User: The target is an ArnR1-like winged helix-turn-helix domain protein from Nitrososphaeria, possibly just one domain of it, and the binder is a nanobody.

Target: MAAVIRSQRSESKVKAKGYRTHYDCVYDALLYLKNQPIPLTKYRISTNKHTLTSLLSNQFIKPVTNKNLILNSEYTDVPHYTISPKGIEYIKRYESLKQLFTD

Starting nanobody: QVQLVEYGGGSVQAGGYLRLSCVASGSSISNYIMGWYRQAPGKERELVASIGILGVAKYADSVKGRFTISRDNAKNTVYLQMNSLKPEDTAVYYCAAWGPLDADFAYWGQGTQVTVSS

Predicted complex (target, then binder):
């Protein structure tokens, strides 16, 4: 209920002024990461500190230890991330909620 | 369960080109991240190119601008077009498919030899 209320309020603000809400930024970062053919370091997923904190603390992204997925082996000692099952669920619920405003 | 078979390897002179194919069976590749890897004698296997579910591609710096990965989900096939080949591209090339939610598990092909002579 609170998330739905915040989403509706944030969407209204976006329509009036063109702002991206926190929930929009999380969605953008997760969709970007989901579509990458390799795991990414955290700052390549988002440069917004609040978005990164939310992605990590809510476990929307997960670390990957498999070196075979990392290009140019000079970055193997830095954590790389891919989308988690919870992150996939966030995308689905976000898109489902947005659909209510377009049909 | 995905089975992968690579085709198109062979010998070529430096400056030449080859096109590798990776034909998948058992399941559709449409939900897999696909990659080409290579292993030269005495070296570790390295990721050469990777292509995501929606067609976004990434390349190792050593092949960027010379190699192109592509996928054709209707034919269940992934390609690697290799242009301007160099002797250092000599290796066994492997195709791999990575599960959409399990980046720690992959299906591997048996590999195909590419030899580039000076």
């Amino acid at each position: 209920m609170a998330a739905v209320i915040r989403s509706q309020r944030s969407e209204s603000k976006v329509k009036a002024k063109g702002y991206r809400t926190h929930y929009d930024c999380v969605y953008d970062a997760l969709l970007y990461l989901k579509n990458q053919p390799i795991p990414l370091t955290k700052y390549r997923i988002s440069t917004n500190k609040h978005t990164l904190t939310s992605l990590l603390s809510n476990q929307f992204i997960k670390p990957v230890t498999n070196k075979n997925l990392i290009l140019n082996s000079e970055y193997t000692d830095v954590p790389h991330y891919t989308i988690s099952p919870k992150g996939i669920e966030y995308i689905k619920r976000y898109e489902s909620l947005k659909q209510l405003f377009t049909d | 369960q995905v089975q992968l078979v690579e085709y198109g390897g062979g010998s070529v002179q430096a400056g030449g080109y080859l096109r590798l194919s990776c034909v998948a069976s058992g399941s559709s590749i449409s939900n897999y991240i696909m990659g080409w890897y290579r292993q030269a004698p005495g070296k570790e296997r390295e990721l050469v190119a990777s292509i995501g579910i929606l067609g976004v591609a990434k390349y190792a710096d050593s092949v960027k601008g010379r190699f192109t990965i592509s996928r054709d989900n209707a034919k269940n096939t992934v390609y690697l077009q290799m242009n301007s080949l160099k002797p250092e591209d000599t290796a066994v090339y492997y195709c791999a498919a990575w599960g959409p939610l399990d980046a720690d598990f992959a299906y591997w092909g048996q590999g195909t030899q590419v030899t580039v002579s000076s």

Where is the site?

Model: It spans the target's Q36–I38 loop, its loop from V64 to E74, and nearby strand and helix residues such as I83 and I88. Numbering is sequential along each chain, with no antibody scheme. All structures and binding outcomes here are computed, not measured. Each candidate is compared with the reference, the best design so far.

User: Does the nanobody gain or lose affinity with I33->N?

Model: It gains predicted affinity and becomes the reference. In CDR1, isoleucine only rests against target P37. Asparagine keeps that contact and hydrogen-bonds to the proline's backbone, replacing a bond from binder S50. Binder W98 also bonds there, and binder K58 to target Q36, so the benefit may be a better polar network.

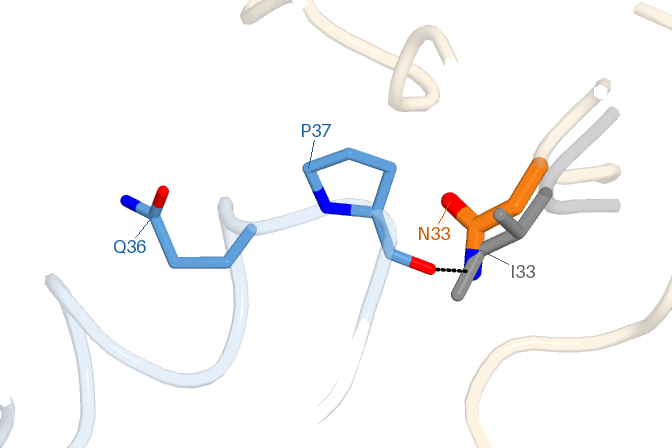
I33->N beside target Q36 and P37, with the old side chain gray, the new one orange and target residues blue. Throughout, dashed lines are the polar contacts of just the one model drawn; some don't hold up in repeat predictions, and the text doesn't count them.

User: After K58->M, does binding go down?

Model: No, predicted binding stays level, so K58 remains. This CDR2 lysine bonds to target Q36 and lies against P37 and I38. Methionine gives up the bond but also reaches target L40 and L71, apparently an even trade of polar for hydrophobic contact.

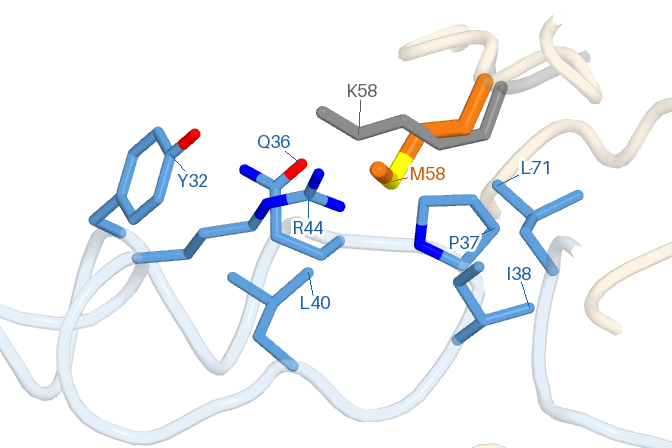
K58->M with target Q36, P37, I38, L40 and L71.

User: Is P100->V likely to strengthen binding?

Model: Yes, the prediction improves, and this candidate is the new reference. The CDR3 proline has no steady contact, while valine just grazes target K34 and I83, and binder N33 loses its hydrogen bond. Those contacts hardly explain the gain; removing proline's backbone constraint may help the loop settle.

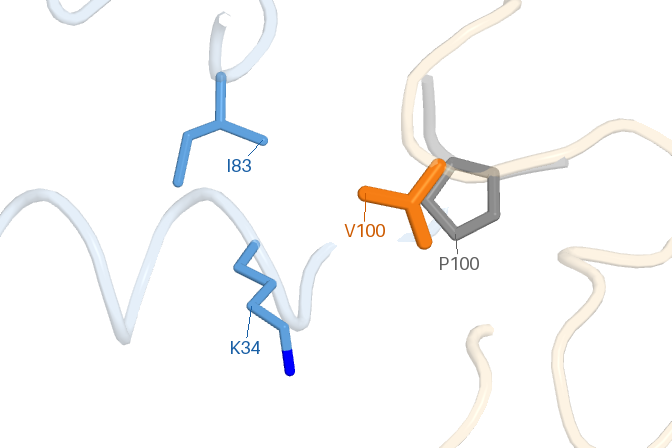
P100->V near target K34 and I83.

User: Tell me whether Y59->H gains or loses affinity.

Model: Neither; predicted affinity is about the same, and the reference stands. Either ring at this CDR2 position merely brushes target L71. Binder W98 loses its bond to the target's P37 backbone without evident cost.

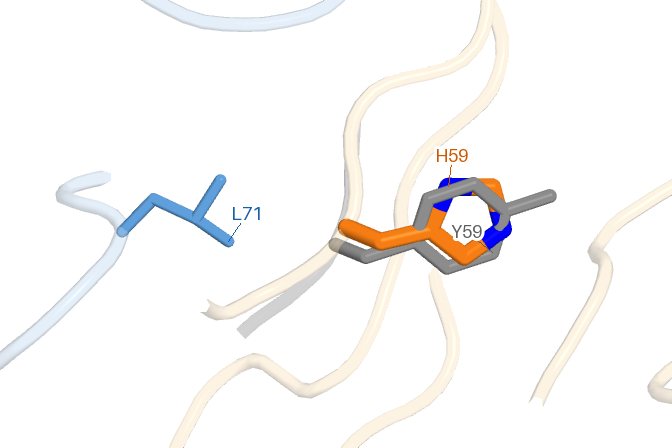
Y59->H near target L71.

User: Does binding drop after N33->P?

Model: Yes, predicted binding drops sharply, so N33 stays. Asparagine sits against target P37, whereas proline scarcely reaches it. Binder W98 and A103 also lose their bonds to target P37 and N66. A rigid proline may distort CDR1 and unsettle neighbouring CDR3.

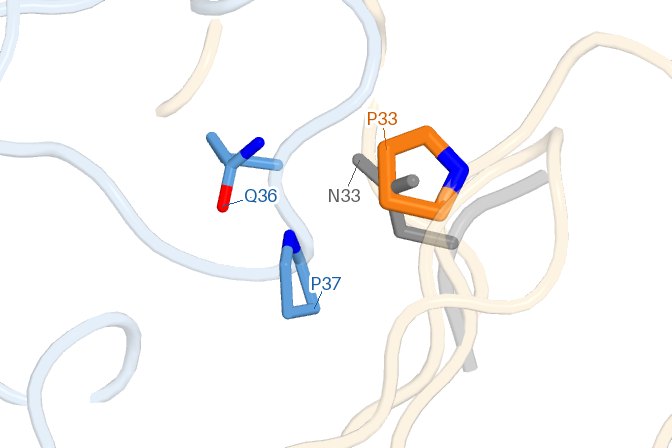
N33->P beside target Q36 and P37.

User: Is G52->N likely to tighten binding?

Model: No, it is predicted to be far weaker and is discarded. The CDR2 glycine lightly touches target N35 and P37. With asparagine, no reliable bound arrangement emerges, so there are no new contacts to interpret. A side chain may simply not fit.

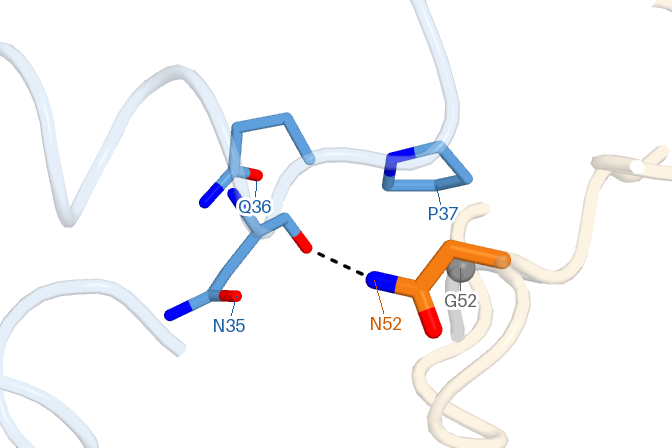
G52->N with target N35, Q36 and P37.

User: Does A106->L gain or lose affinity?

Model: It gains in the prediction and becomes the reference. The CDR3 alanine makes no lasting contact, but leucine reaches target L69, probably burying hydrophobic surface. Binder W108 now meets target N68, and binder N33 regains its bond to target P37.

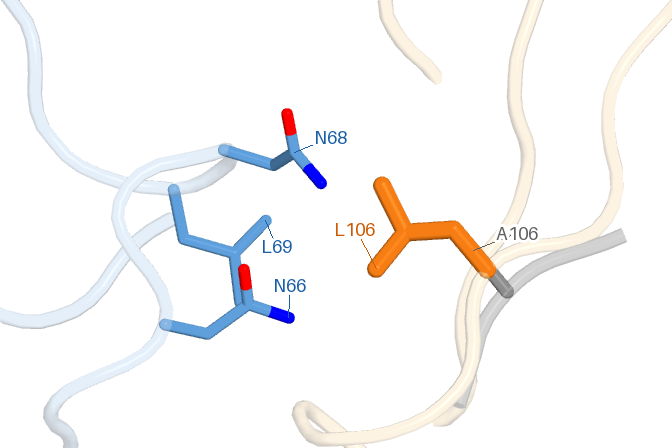
A106->L with target N66, N68 and L69.

User: After L106->Q, does binding weaken?

Model: No, modelled binding holds level, and L106 is kept. Glutamine still lies against target L69 and adds a hydrogen bond to target N66, although binder W108 leaves target N68. Reaching L69 seems to matter more than being strictly hydrophobic.

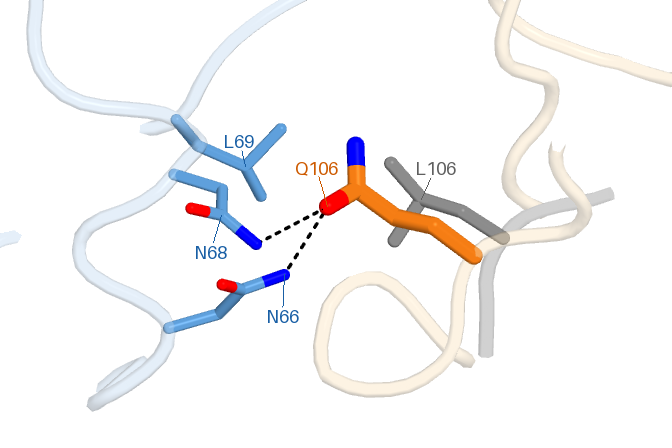
L106->Q with target N66, N68 and L69.

User: Is S50->A likely to strengthen binding?

Model: No, it is predicted to be neutral, so S50 stays. Both small side chains touch target P37 from CDR2. The serine makes no hydrogen bond to the target in this reference, which may be why its hydroxyl is dispensable.

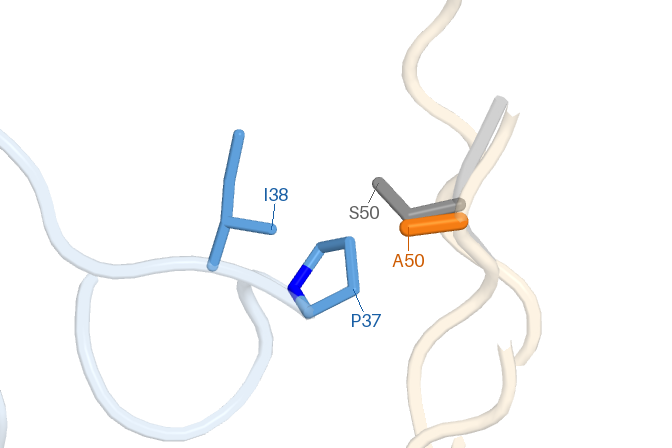
S50->A beside target P37 and I38.

User: Is affinity gained or lost with N33->I?

Model: Predicted affinity is lost, and the reference keeps N33. Isoleucine contacts target P37 but its side chain cannot hydrogen-bond. Binder S50 bonds to that backbone instead, while binder W98 and K58 lose their bonds to target P37 and Q36. This mirrors the first swap, supporting the idea that asparagine organizes the network.

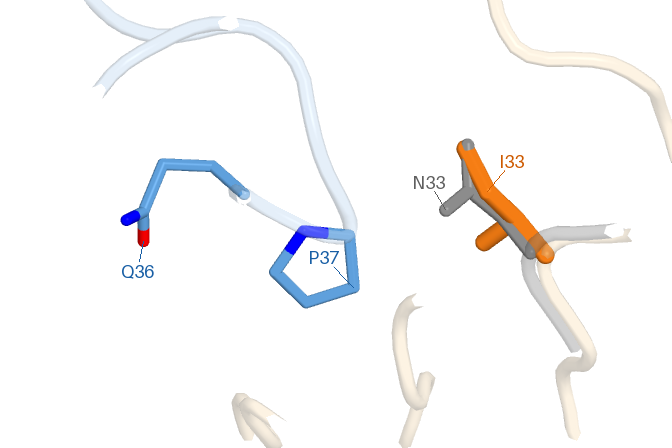
N33->I beside target Q36 and P37.

User: Does binding fall after Y59->F?

Model: No, computed binding stays level, and Y59 remains. Phenylalanine skims target L71 just as tyrosine does. Together with histidine, it suggests that the choice of ring matters little here.

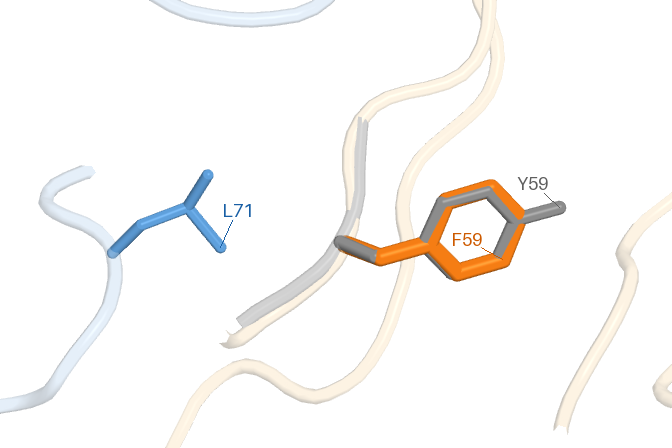
Y59->F near target L71.

User: Is A103->L likely to improve binding?

Model: No, the expected effect is neutral, and the reference is unchanged. The CDR3 alanine touches target V64 and bonds through its backbone to target N66. Leucine keeps both and also reaches target L69 and T82. However, binder N33 loses its bond to target P37 and binder D61 loses contacts with target N72, perhaps cancelling the benefit.

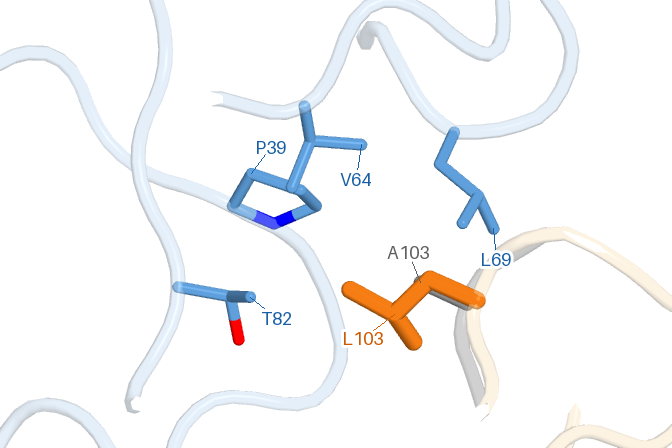
A103->L with target V64, L69 and T82.

User: Tell me whether L101->K gains or loses affinity.

Model: It loses predicted affinity, so L101 stays. The CDR3 leucine nestles against target I83, S84, P85 and I88. Lysine retains only I88, and binder N33 and A103 lose their hydrogen bonds. A charged tip probably suits this largely nonpolar patch poorly.

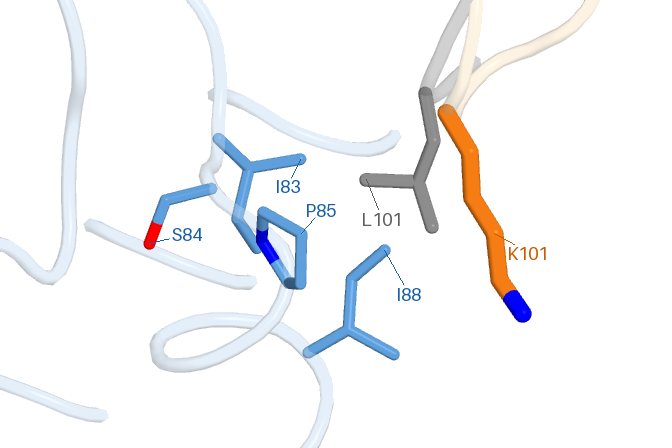
L101->K with target I83, S84, P85 and I88.

User: After V100->P, does binding go down?

Model: Yes, it goes down in the prediction, and V100 is retained. Valine brushes target K34, T82 and I83; proline brushes only T82. Binder L54 also leaves target N35. With such faint direct contacts, loop shape is again a plausible explanation.

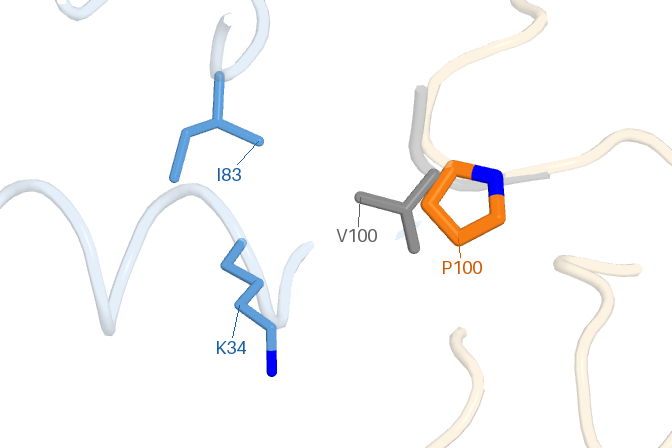
V100->P near target K34 and I83.

User: Is I51->W likely to strengthen binding?

Model: No, it is predicted to weaken binding greatly and is dropped. Both residues only graze target P37, so direct contact doesn't explain it. The bulky ring may disturb the nanobody around CDR2, since binder N33 loses its bond and binder L101 slips off target I83 and S84.

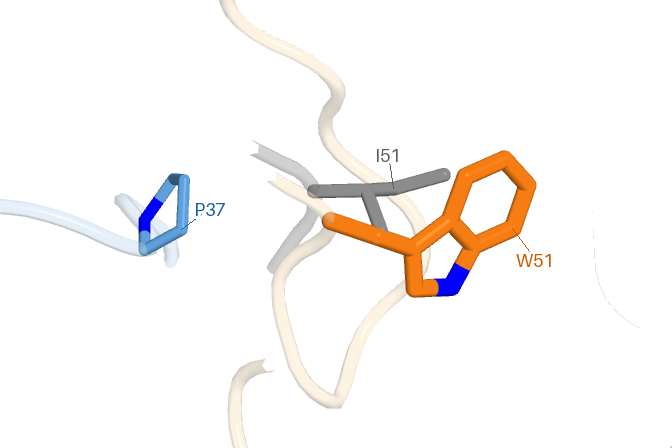
I51->W near target P37.

User: Does G52->Y gain or lose affinity?

Model: It loses a great deal of predicted affinity, so G52 stays. Unlike glycine, tyrosine presses along target K34 to P37 and hydrogen-bonds to K34 and N35. Yet binder L54 leaves target N35, and binder L101 leaves target I83 and S84. Since asparagine also fares badly, this position probably needs glycine's small size or backbone freedom.

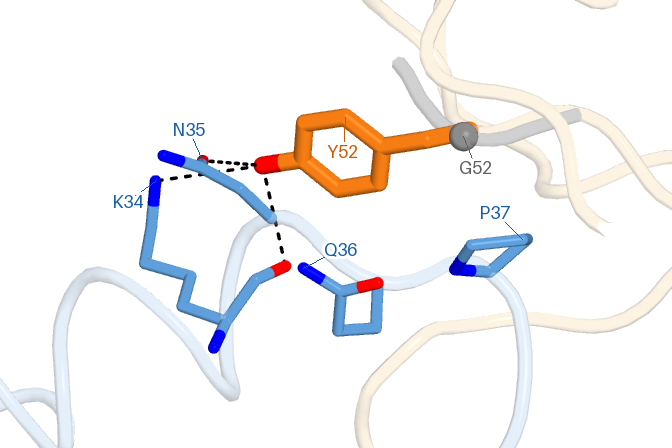
G52->Y with target K34, N35, Q36 and P37.

User: Which design is best overall?

Model: The one carrying I33->N + P100->V + A106->L. It is predicted to bind far better than the start, with a confidently modelled interface.

Final nanobody: QVQLVEYGGGSVQAGGYLRLSCVASGSSISNYNMGWYRQAPGKERELVASIGILGVAKYADSVKGRFTISRDNAKNTVYLQMNSLKPEDTAVYYCAAWGVLDADFLYWGQGTQVTVSS

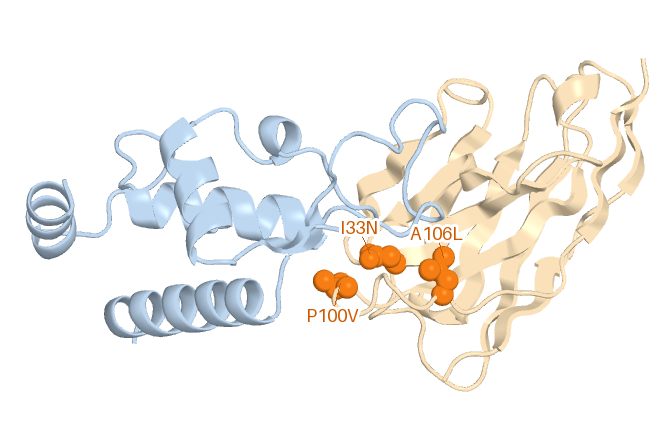
The final complex, with the target pale blue, the binder pale orange and side chains that differ from the start as orange spheres.

User: What does this target want from a binder?

Model: The predictions favor surrounding target P37 with close contacts and hydrogen bonds to its backbone, supplied by binder N33 and W98, with glycine kept at binder 52. In CDR3, they favor valine over proline at 100, hydrophobic leucine at 101 against the target's I83–I88 patch, and a side chain at 106 long enough to reach target L69, whether leucine or glutamine.

Binder positions 50, 58, 59 and 103 tolerate the swaps tried, without predicted gain. The predictions argue against proline or isoleucine at 33, tryptophan at 51, larger residues at 52 and lysine at 101. Extra contacts appear to offer little when they displace those already holding the interface.